# Antibody Fv design against a gammaproteobacterial acyl carrier protein

Target, acyl carrier protein from Gammaproteobacteria: MERQQIFNEIKSAMVTLFEVPESAITHEARLFEDLELDSIDAIDLIVHVQKVIKKKVNPEDFKSVRTIGDIEEVIYRLVNNK

Starting Fv, numbered sequentially along each chain: VH: QVQLTESGPGLVAPSQSLSITCTVSGFSLTDNHIHWVRQPPGKGLEWLVVIASDGSAIYNSALKSRLSISKDNSKSQVFLKMNSLQTDDTAMYYCARLDKDEYWGQGTTLTVSS VL: DIELTQSPATLSVTPGDSVSLSCRASQSVGKYLHWYQQKSHESPRLLIKYASTLESGIPSRFSGSGSGTDFTLSINSVETEDFGMYFCQQRGSLELTFGGGTKLEIK

Predicted complex (target, then binder):
């Protein structure tokens, strides 16, 4: 998957799961401070991402994630085996 | 009606392993995350682990080497295992659903003593 | 992990007094700080979520304030049923943590 495709899937998930305005979703948007998600919401997002990429992810890989761009990078590496 | 109920062995010797079960009703484990929290006698609360709806888990880093969690969605049961028990693992053990509406079990006491 | 330090450890008060309980985080948790009450032999009970939002069914004498690292739970005119333990909990990281607790006891 390409980075833009991954970003678009994350954006779609944010709107669907959390009703976040699409305009608020940028690479620099911070999950907790800007998007008003807590750690429980972050778990829901990670679980949803697994369904989209059809690959089991380890939530431990997301412990250092702070922004949408951070999520995209983790997913990009997992999907492209990097 | 949402309910969570913990069950466990009560008394265990040091160095042994613990297995505690959380049985849930009124909701599906495929749609919800379950947390484990413990409380030593007269002390505060310590978060242990969450098992997500998909079966993946996030562990308290200090305890990760001794903890494992699993579930059986069809039986509505979550299983917590802890190895290499010490006396300071003596505590009340709770399972909980900590999303928008919070539900806690009544807890089950574990005593680690020779 | 994020450490939460509660103070004081114990408050001894007479019913009718107003009190404030402190919780300090070792790093910012934004607004993601919850307050729980726990009475003897009971499970924790959520009082305040997201620093200042009162949980449904909780009396309005309870209120919460703060953000970032410094948080306060206030109880206006303590009632006899309010005695017990109070814990803060953060949800600003994937590993949840609780404070050590404040015991509210009758003087």
């Amino acid at each position: 998957m390409e980075r833009q495709q991954i970003f678009n899937e994350i954006k779609s998930a944010m709107v669907t799961l959390f009703e976040v305005p699409e305009s608020a979703i940028t690479h620099e948007a911070r999950l907790f401070e800007d998007l008003e998600l807590d750690s429980i919401d972050a778990i829901d997002l990670i679980v949803h991402v697994q369904k989209v990429i059809k690959k089991k992810v380890n939530p431990e890989d997301f412990k250092s994630v702070r922004t949408i761009g951070d999520i995209e990078e983790v997913i990009y590496r997992l999907v492209n085996n990097k | 009606q949402v309910q969570l109920t913990e069950s466990g062995p009560g008394l265990v010797a040091p160095s042994q392993s613990l297995s505690i079960t959380c049985t849930v009703s009124g909701f599906s484990l495929t749609d919800n995350h379950i947390h484990w929290v413990r409380q030593p006698p007269g002390k505060g609360l310590e978060w242990l682990v969450v098992i997500a709806s998909d079966g993946s888990a996030i562990y308290n880093s200090a305890l990760k080497s001794r903890l494992s969690i699993s579930k059986d969605n069809s039986k509505s049961q979550v299983f917590l295992k802890m190895n290499s028990l010490q006396t300071d693992d003596t505590a009340m053990y709770y399972c909980a659903r900590l999303d928008k509406d919070e539900y806690w079990g009544q807890g089950t006491t574990l005593t680690v003593s020779s | 992990d994020i450490e939460l330090t509660q103070s004081p450890a114990t408050l001894s008060v007479t019913p009718g007094d107003s009190v404030s309980l402190s919780c300090r985080a070792s790093q910012s948790v934004g607004k993601y700080l919850h307050w729980y009450q726990q009475k003897s032999h009971e499970s924790p009970r959520l009082l305040i979520k997201y620093a200042s939002t009162l949980e449904s069914g909780i009396p309005s004498r309870f209120s919460g304030s703060g953000s970032g690292t410094d948080f306060t739970l206030s109880i206006n005119s303590v009632e006899t049923e309010d005695f017990g333990m109070y814990f803060c909990q953060q949800r600003g990281s994937l590993e949840l943590t609780f404070g050590g607790g404040t015991k509210l006891e009758i003087k």

All structures and effects here come from computational prediction, not measurement.

## 1. Light-chain Gly92Lys

Light-chain Gly92, in CDR-L3, only grazed target Phe32 and Arg66. The predicted effect of Gly92Lys on binding was neutral, so the parent stayed. Lysine lay against Phe32 and light-chain Arg91 gained contacts with target Ser39 and Ile40, but heavy-chain Tyr59 and Ser61 lost their hydrogen bonds to the target. Gains and losses may have cancelled.

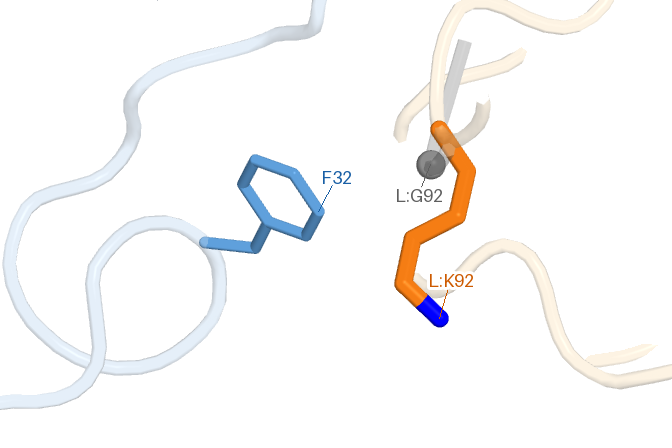
Light-chain Gly92Lys near target Phe32, with the old side chain gray, the new one orange and target residues blue. These views use one predicted model apiece and draw its polar contacts as dashes; the text counts only contacts that most of the models share.

## 2. Light-chain Arg91Leu

Light-chain Arg91, in CDR-L3, formed a backbone-to-backbone hydrogen bond with target Ser39. For Arg91Leu, the prediction was little change in binding, and the parent was retained. Leucine kept that bond and touched target Asp38, suggesting that the positive charge was dispensable.

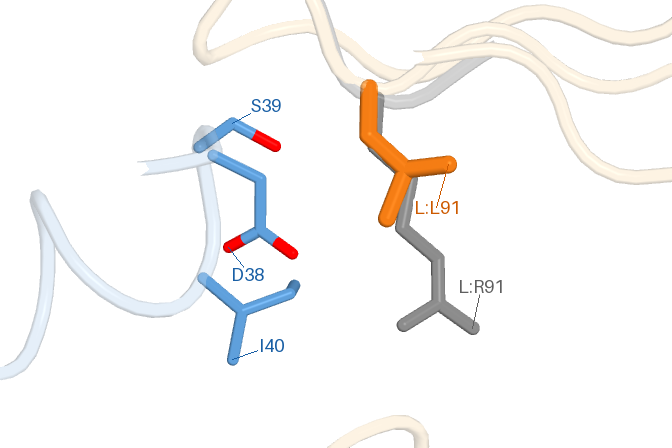
Light-chain Arg91Leu with target Asp38, Ser39 and Ile40.

## 3. Light-chain Gly92His

Light-chain Gly92 offered no side chain to nearby target Phe32 and Arg66. In the model, Gly92His appeared to leave binding about the same, and it was not kept. Histidine met Phe32, and light-chain Arg91 added a backbone hydrogen bond to target Ser39. These additions were apparently not enough.

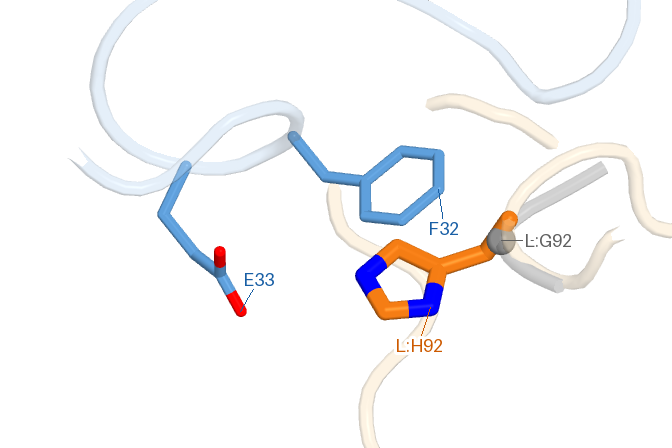
Light-chain Gly92His beside target Phe32 and Glu33.

## 4. Light-chain Arg91Tyr

Light-chain Arg91 held target Ser39 through its backbone. The Arg91Tyr variant was predicted to bind less strongly and was dropped. Tyrosine preserved the bond and reached target Ile40, but light-chain Tyr50 lost its packing against target Asp38, as did light-chain Leu94 against target Lys63. The rigid ring may have displaced neighbors where leucine had fitted.

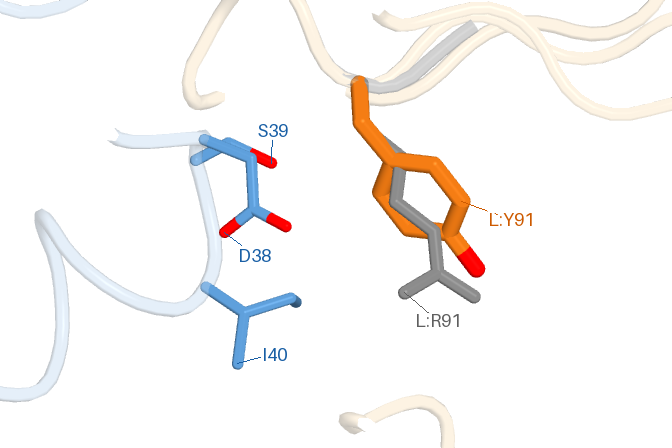
Light-chain Arg91Tyr with target Asp38, Ser39 and Ile40.

## 5. Light-chain Gly92Arg

Light-chain Gly92 sat at the fringe of target Phe32 and Arg66. The Gly92Arg variant's modelled grip was tighter, and it became the parent. Arginine rested on Phe32 and formed a salt bridge with target Glu33, despite the like charge of Arg66 nearby. Light-chain Arg91 again added a bond to target Ser39. Lysine and histidine had also reached Phe32 without bridging to Glu33, so the salt bridge plausibly made the difference.

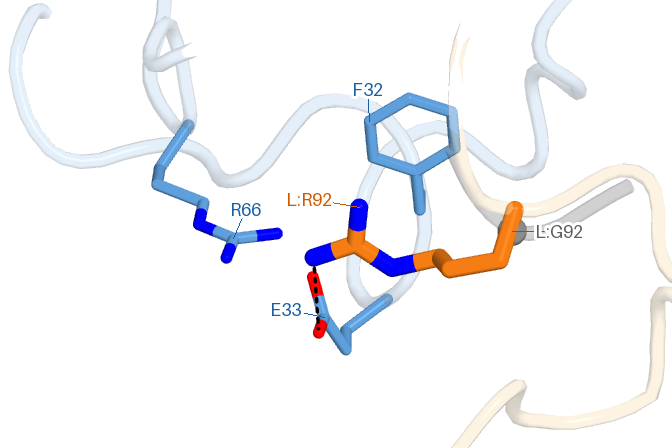
Light-chain Gly92Arg among target Phe32, Glu33 and Arg66.

## 6. Light-chain Leu94Gln

Light-chain Leu94, in CDR-L3, nestled against target Ser39, Phe62 and Lys63. With Leu94Gln, predicted binding moved downward, so leucine stayed. Of those partners, glutamine retained only Lys63, and light-chain Glu95 lost its packing against that lysine. A polar amide probably suited the surface around Phe62 less well than a hydrophobic side chain.

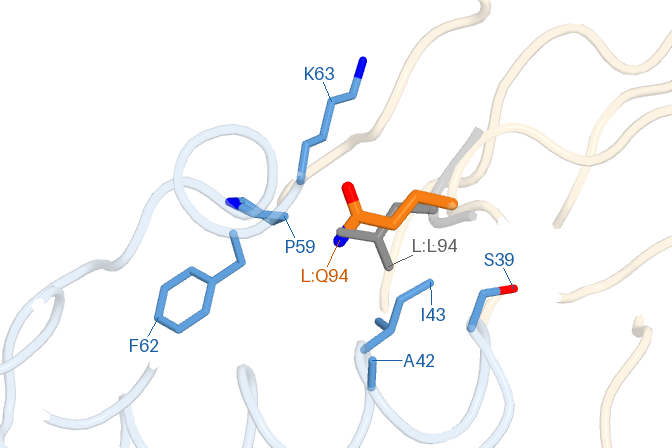
Light-chain Leu94Gln with target Ser39, Phe62, Lys63 and their neighbors.

## 7. Heavy-chain His33Arg

Heavy-chain His33, in CDR-H1, contacted Ile43 and hydrogen-bonded to Asp44 on a target helix. The computed call for His33Arg was greatly reduced binding, and it was discarded. Arginine touched target Ile40 and Ile43 and formed a salt bridge with Asp44, while light-chain Glu95 came near the like-charged target Glu60. That repulsion, or burying a long charged group among isoleucines, may have contributed, but the contacts did not explain so large a loss.

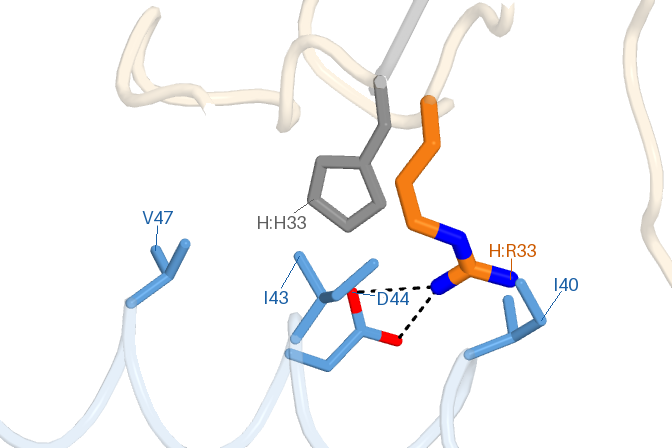
Heavy-chain His33Arg facing target Ile40, Ile43, Asp44 and Val47.

## 8. Heavy-chain Asp54Thr

Heavy-chain Asp54, in CDR-H2, touched target Val47 and hydrogen-bonded to target Gln50. Asp54Thr appeared to have little effect on predicted binding, leaving the parent in place. Threonine lay against both residues without the hydrogen bond, while heavy-chain Ser56 gained one to the backbone of target Val57. The exchange seemed roughly even.

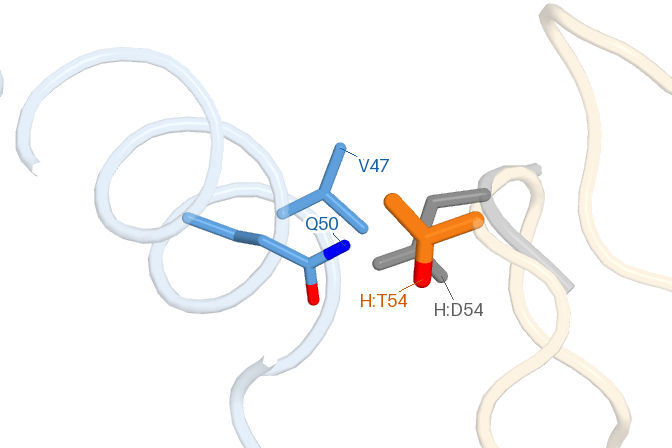
Heavy-chain Asp54Thr beside target Val47 and Gln50.

## 9. Light-chain Arg91Tyr with Arg92 present

In this parent, light-chain Arg91 bonded to target Ser39 through its backbone and also touched target Ile40. The Arg91Tyr variant was again expected to bind less strongly and was set aside. Tyrosine kept the Ser39 bonds and traded Ile40 for target Asp38. Light-chain Tyr50 lost its hold on Asp38, and light-chain Lys31 its salt bridge with target Glu36. Both tyrosine variants thus disturbed Tyr50, consistent with crowding.

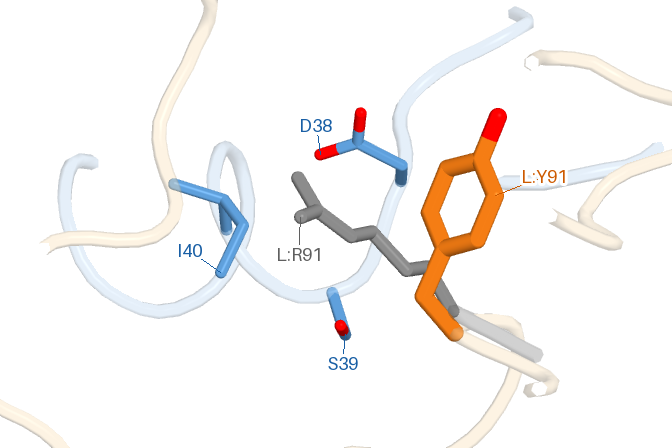
Light-chain Arg91Tyr in the Arg92 background, with target Asp38, Ser39 and Ile40.

## 10. Heavy-chain His33Ser

Heavy-chain His33 engaged both Ile43 and Asp44 of the target. The His33Ser variant's predicted grip was looser, so histidine remained. Serine scarcely reached Ile43 and made no bond to Asp44. With arginine also faring worse, the site seemed to favor histidine's intermediate size and combination of ring packing and hydrogen bonding.

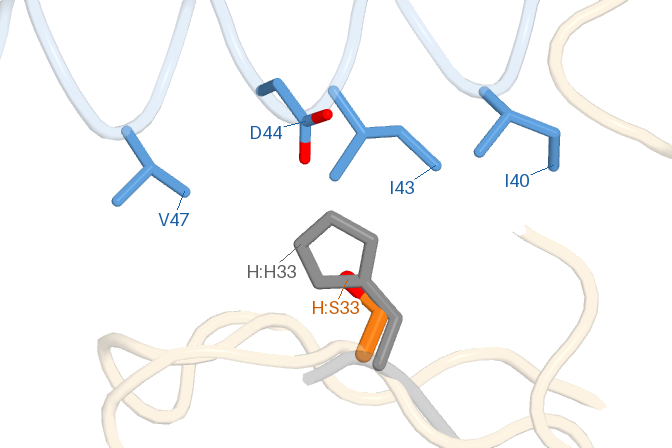
Heavy-chain His33Ser facing target Ile40, Ile43, Asp44 and Val47.

## 11. Light-chain Leu96Ile

Light-chain Leu96, in CDR-L3, only brushed target Ser39 and Ile40. The direction of predicted binding for Leu96Ile was downward, and the mutation was not adopted. Isoleucine made the same faint contacts, which left the result unexplained. Branching closer to the backbone might have altered the loop's shape.

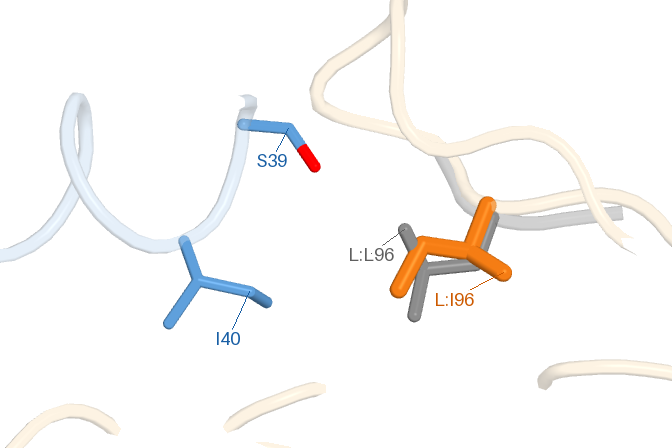
Light-chain Leu96Ile near target Ser39 and Ile40.

## 12. Light-chain Gly30Leu

Light-chain Gly30, in CDR-L1, had no consistent contact with the target. The prediction for Gly30Leu was enhanced binding, and this variant became the parent. Leucine settled against target Phe32 and Glu33, while light-chain Arg92 lost its salt bridge with Glu33. Nonpolar coverage of the aromatic ring probably outweighed that ion pair.

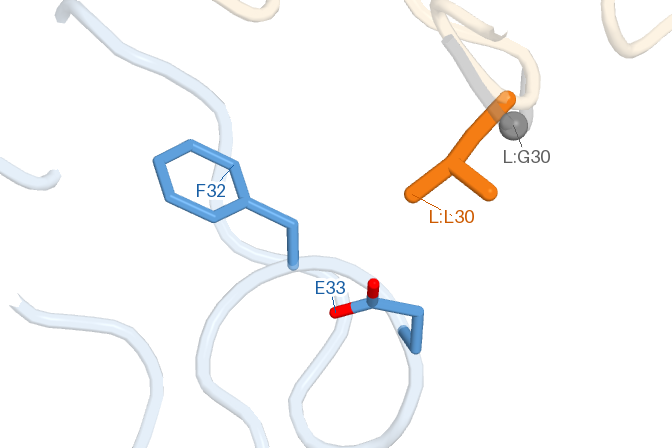
Light-chain Gly30Leu beside target Phe32 and Glu33.

## 13. Light-chain Tyr32Arg

Light-chain Tyr32, in CDR-L1, hydrogen-bonded to the backbone of target Phe32 and Leu37 and lay against those residues, Glu36 and Asp38. Tyr32Arg appeared to impair modelled binding and was not carried forward. Arginine kept the hydrogen bonds but lost the packing against Leu37, and light-chain Lys31 lost its salt bridge with Glu36. Although this target loop is acidic, a ring's shape seemed more valuable than added positive charge.

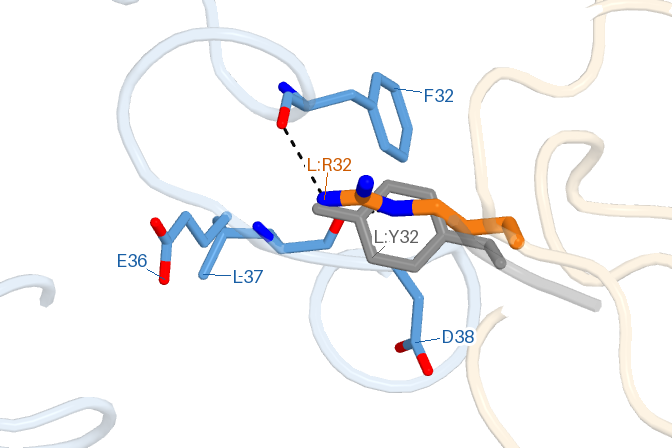
Light-chain Tyr32Arg with target Phe32, Glu36, Leu37 and Asp38.

## 14. Heavy-chain Ser56Thr

Heavy-chain Ser56, in CDR-H2, made only glancing contact with target Gln50 and Lys56. The Ser56Thr variant was predicted to bind more strongly and became the parent. Threonine hydrogen-bonded to Gln50, perhaps because its extra methyl group held the hydroxyl in a suitable orientation.

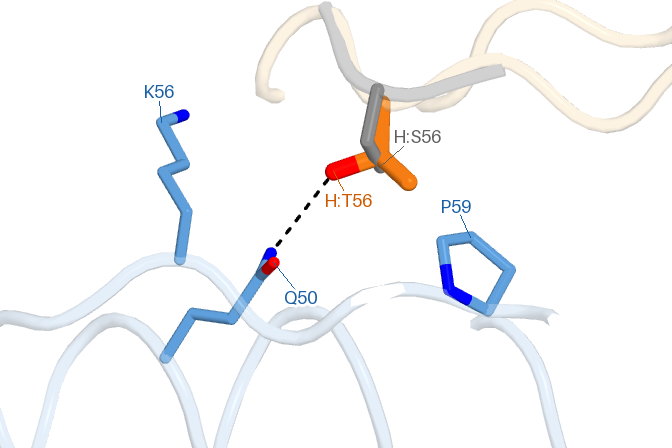
Heavy-chain Ser56Thr near target Gln50, Lys56 and Pro59.

## 15. Heavy-chain Ile58Trp

Heavy-chain Ile58, in CDR-H2, rested against target Ile43 and Pro59. The Ile58Trp variant's computed grip was looser, so isoleucine stayed. Tryptophan additionally reached target Ile46, and light-chain Leu94 and Leu96 gained hydrophobic contacts, but heavy-chain Lys64 lost its salt bridge with target Glu60. The bulky ring may have shifted the fit at a greater cost than the extra packing repaid.

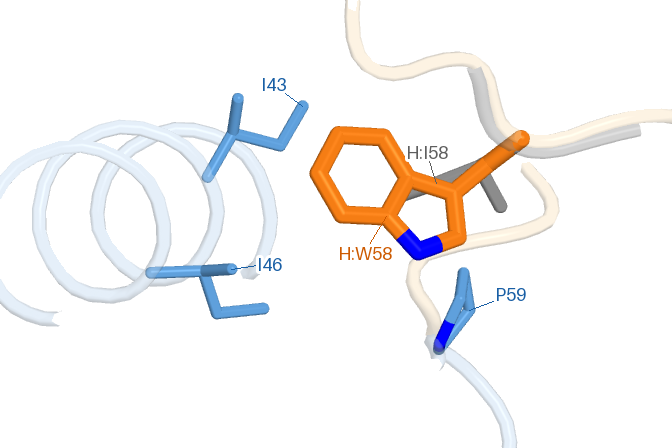
Heavy-chain Ile58Trp against target Ile43, Ile46 and Pro59.

## The resulting design

The best design combined light-chain Gly92Arg and Gly30Leu with heavy-chain Ser56Thr. It was predicted to bind far better than the starting Fv, with a confidently modelled interface.

Final sequence: VH: QVQLTESGPGLVAPSQSLSITCTVSGFSLTDNHIHWVRQPPGKGLEWLVVIASDGTAIYNSALKSRLSISKDNSKSQVFLKMNSLQTDDTAMYYCARLDKDEYWGQGTTLTVSS VL: DIELTQSPATLSVTPGDSVSLSCRASQSVLKYLHWYQQKSHESPRLLIKYASTLESGIPSRFSGSGSGTDFTLSINSVETEDFGMYFCQQRRSLELTFGGGTKLEIK

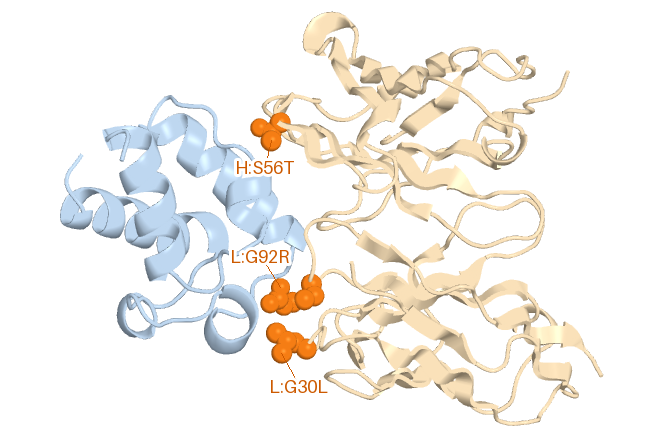
The final complex, with the target pale blue, the Fv pale orange and the side chains that differ from the start as orange spheres.

## What the predictions favor for this target

Around target Phe32 and Glu33, the predictions favored replacing light-chain glycines with leucine at 30 and arginine at 92; lysine or histidine at 92 brought no gain. The target's Glu36–Ser39 stretch was held by light-chain Lys31, Tyr32 and Tyr50 and the CDR-L3 backbone, with an aromatic ring preferred over arginine at 32. Target Phe62 suited hydrophobic light-chain Leu94.

On the heavy chain, the predictions favored histidine at 33 for target Ile43 and Asp44, a compact hydrophobic residue at 58 for Ile43 and Pro59, and threonine at 56 for Gln50. Heavy-chain Lys64 and light-chain Glu95 supplied complementary charges for target Glu60 and Lys63. Light-chain 91 tolerated leucine, and heavy-chain 54 threonine.

The predictions argued against large rings at light-chain 91 or heavy-chain 58, glutamine at light-chain 94, isoleucine at light-chain 96, and serine or especially arginine at heavy-chain 33. Every gain came from enlarging a small residue that had made little or no contact.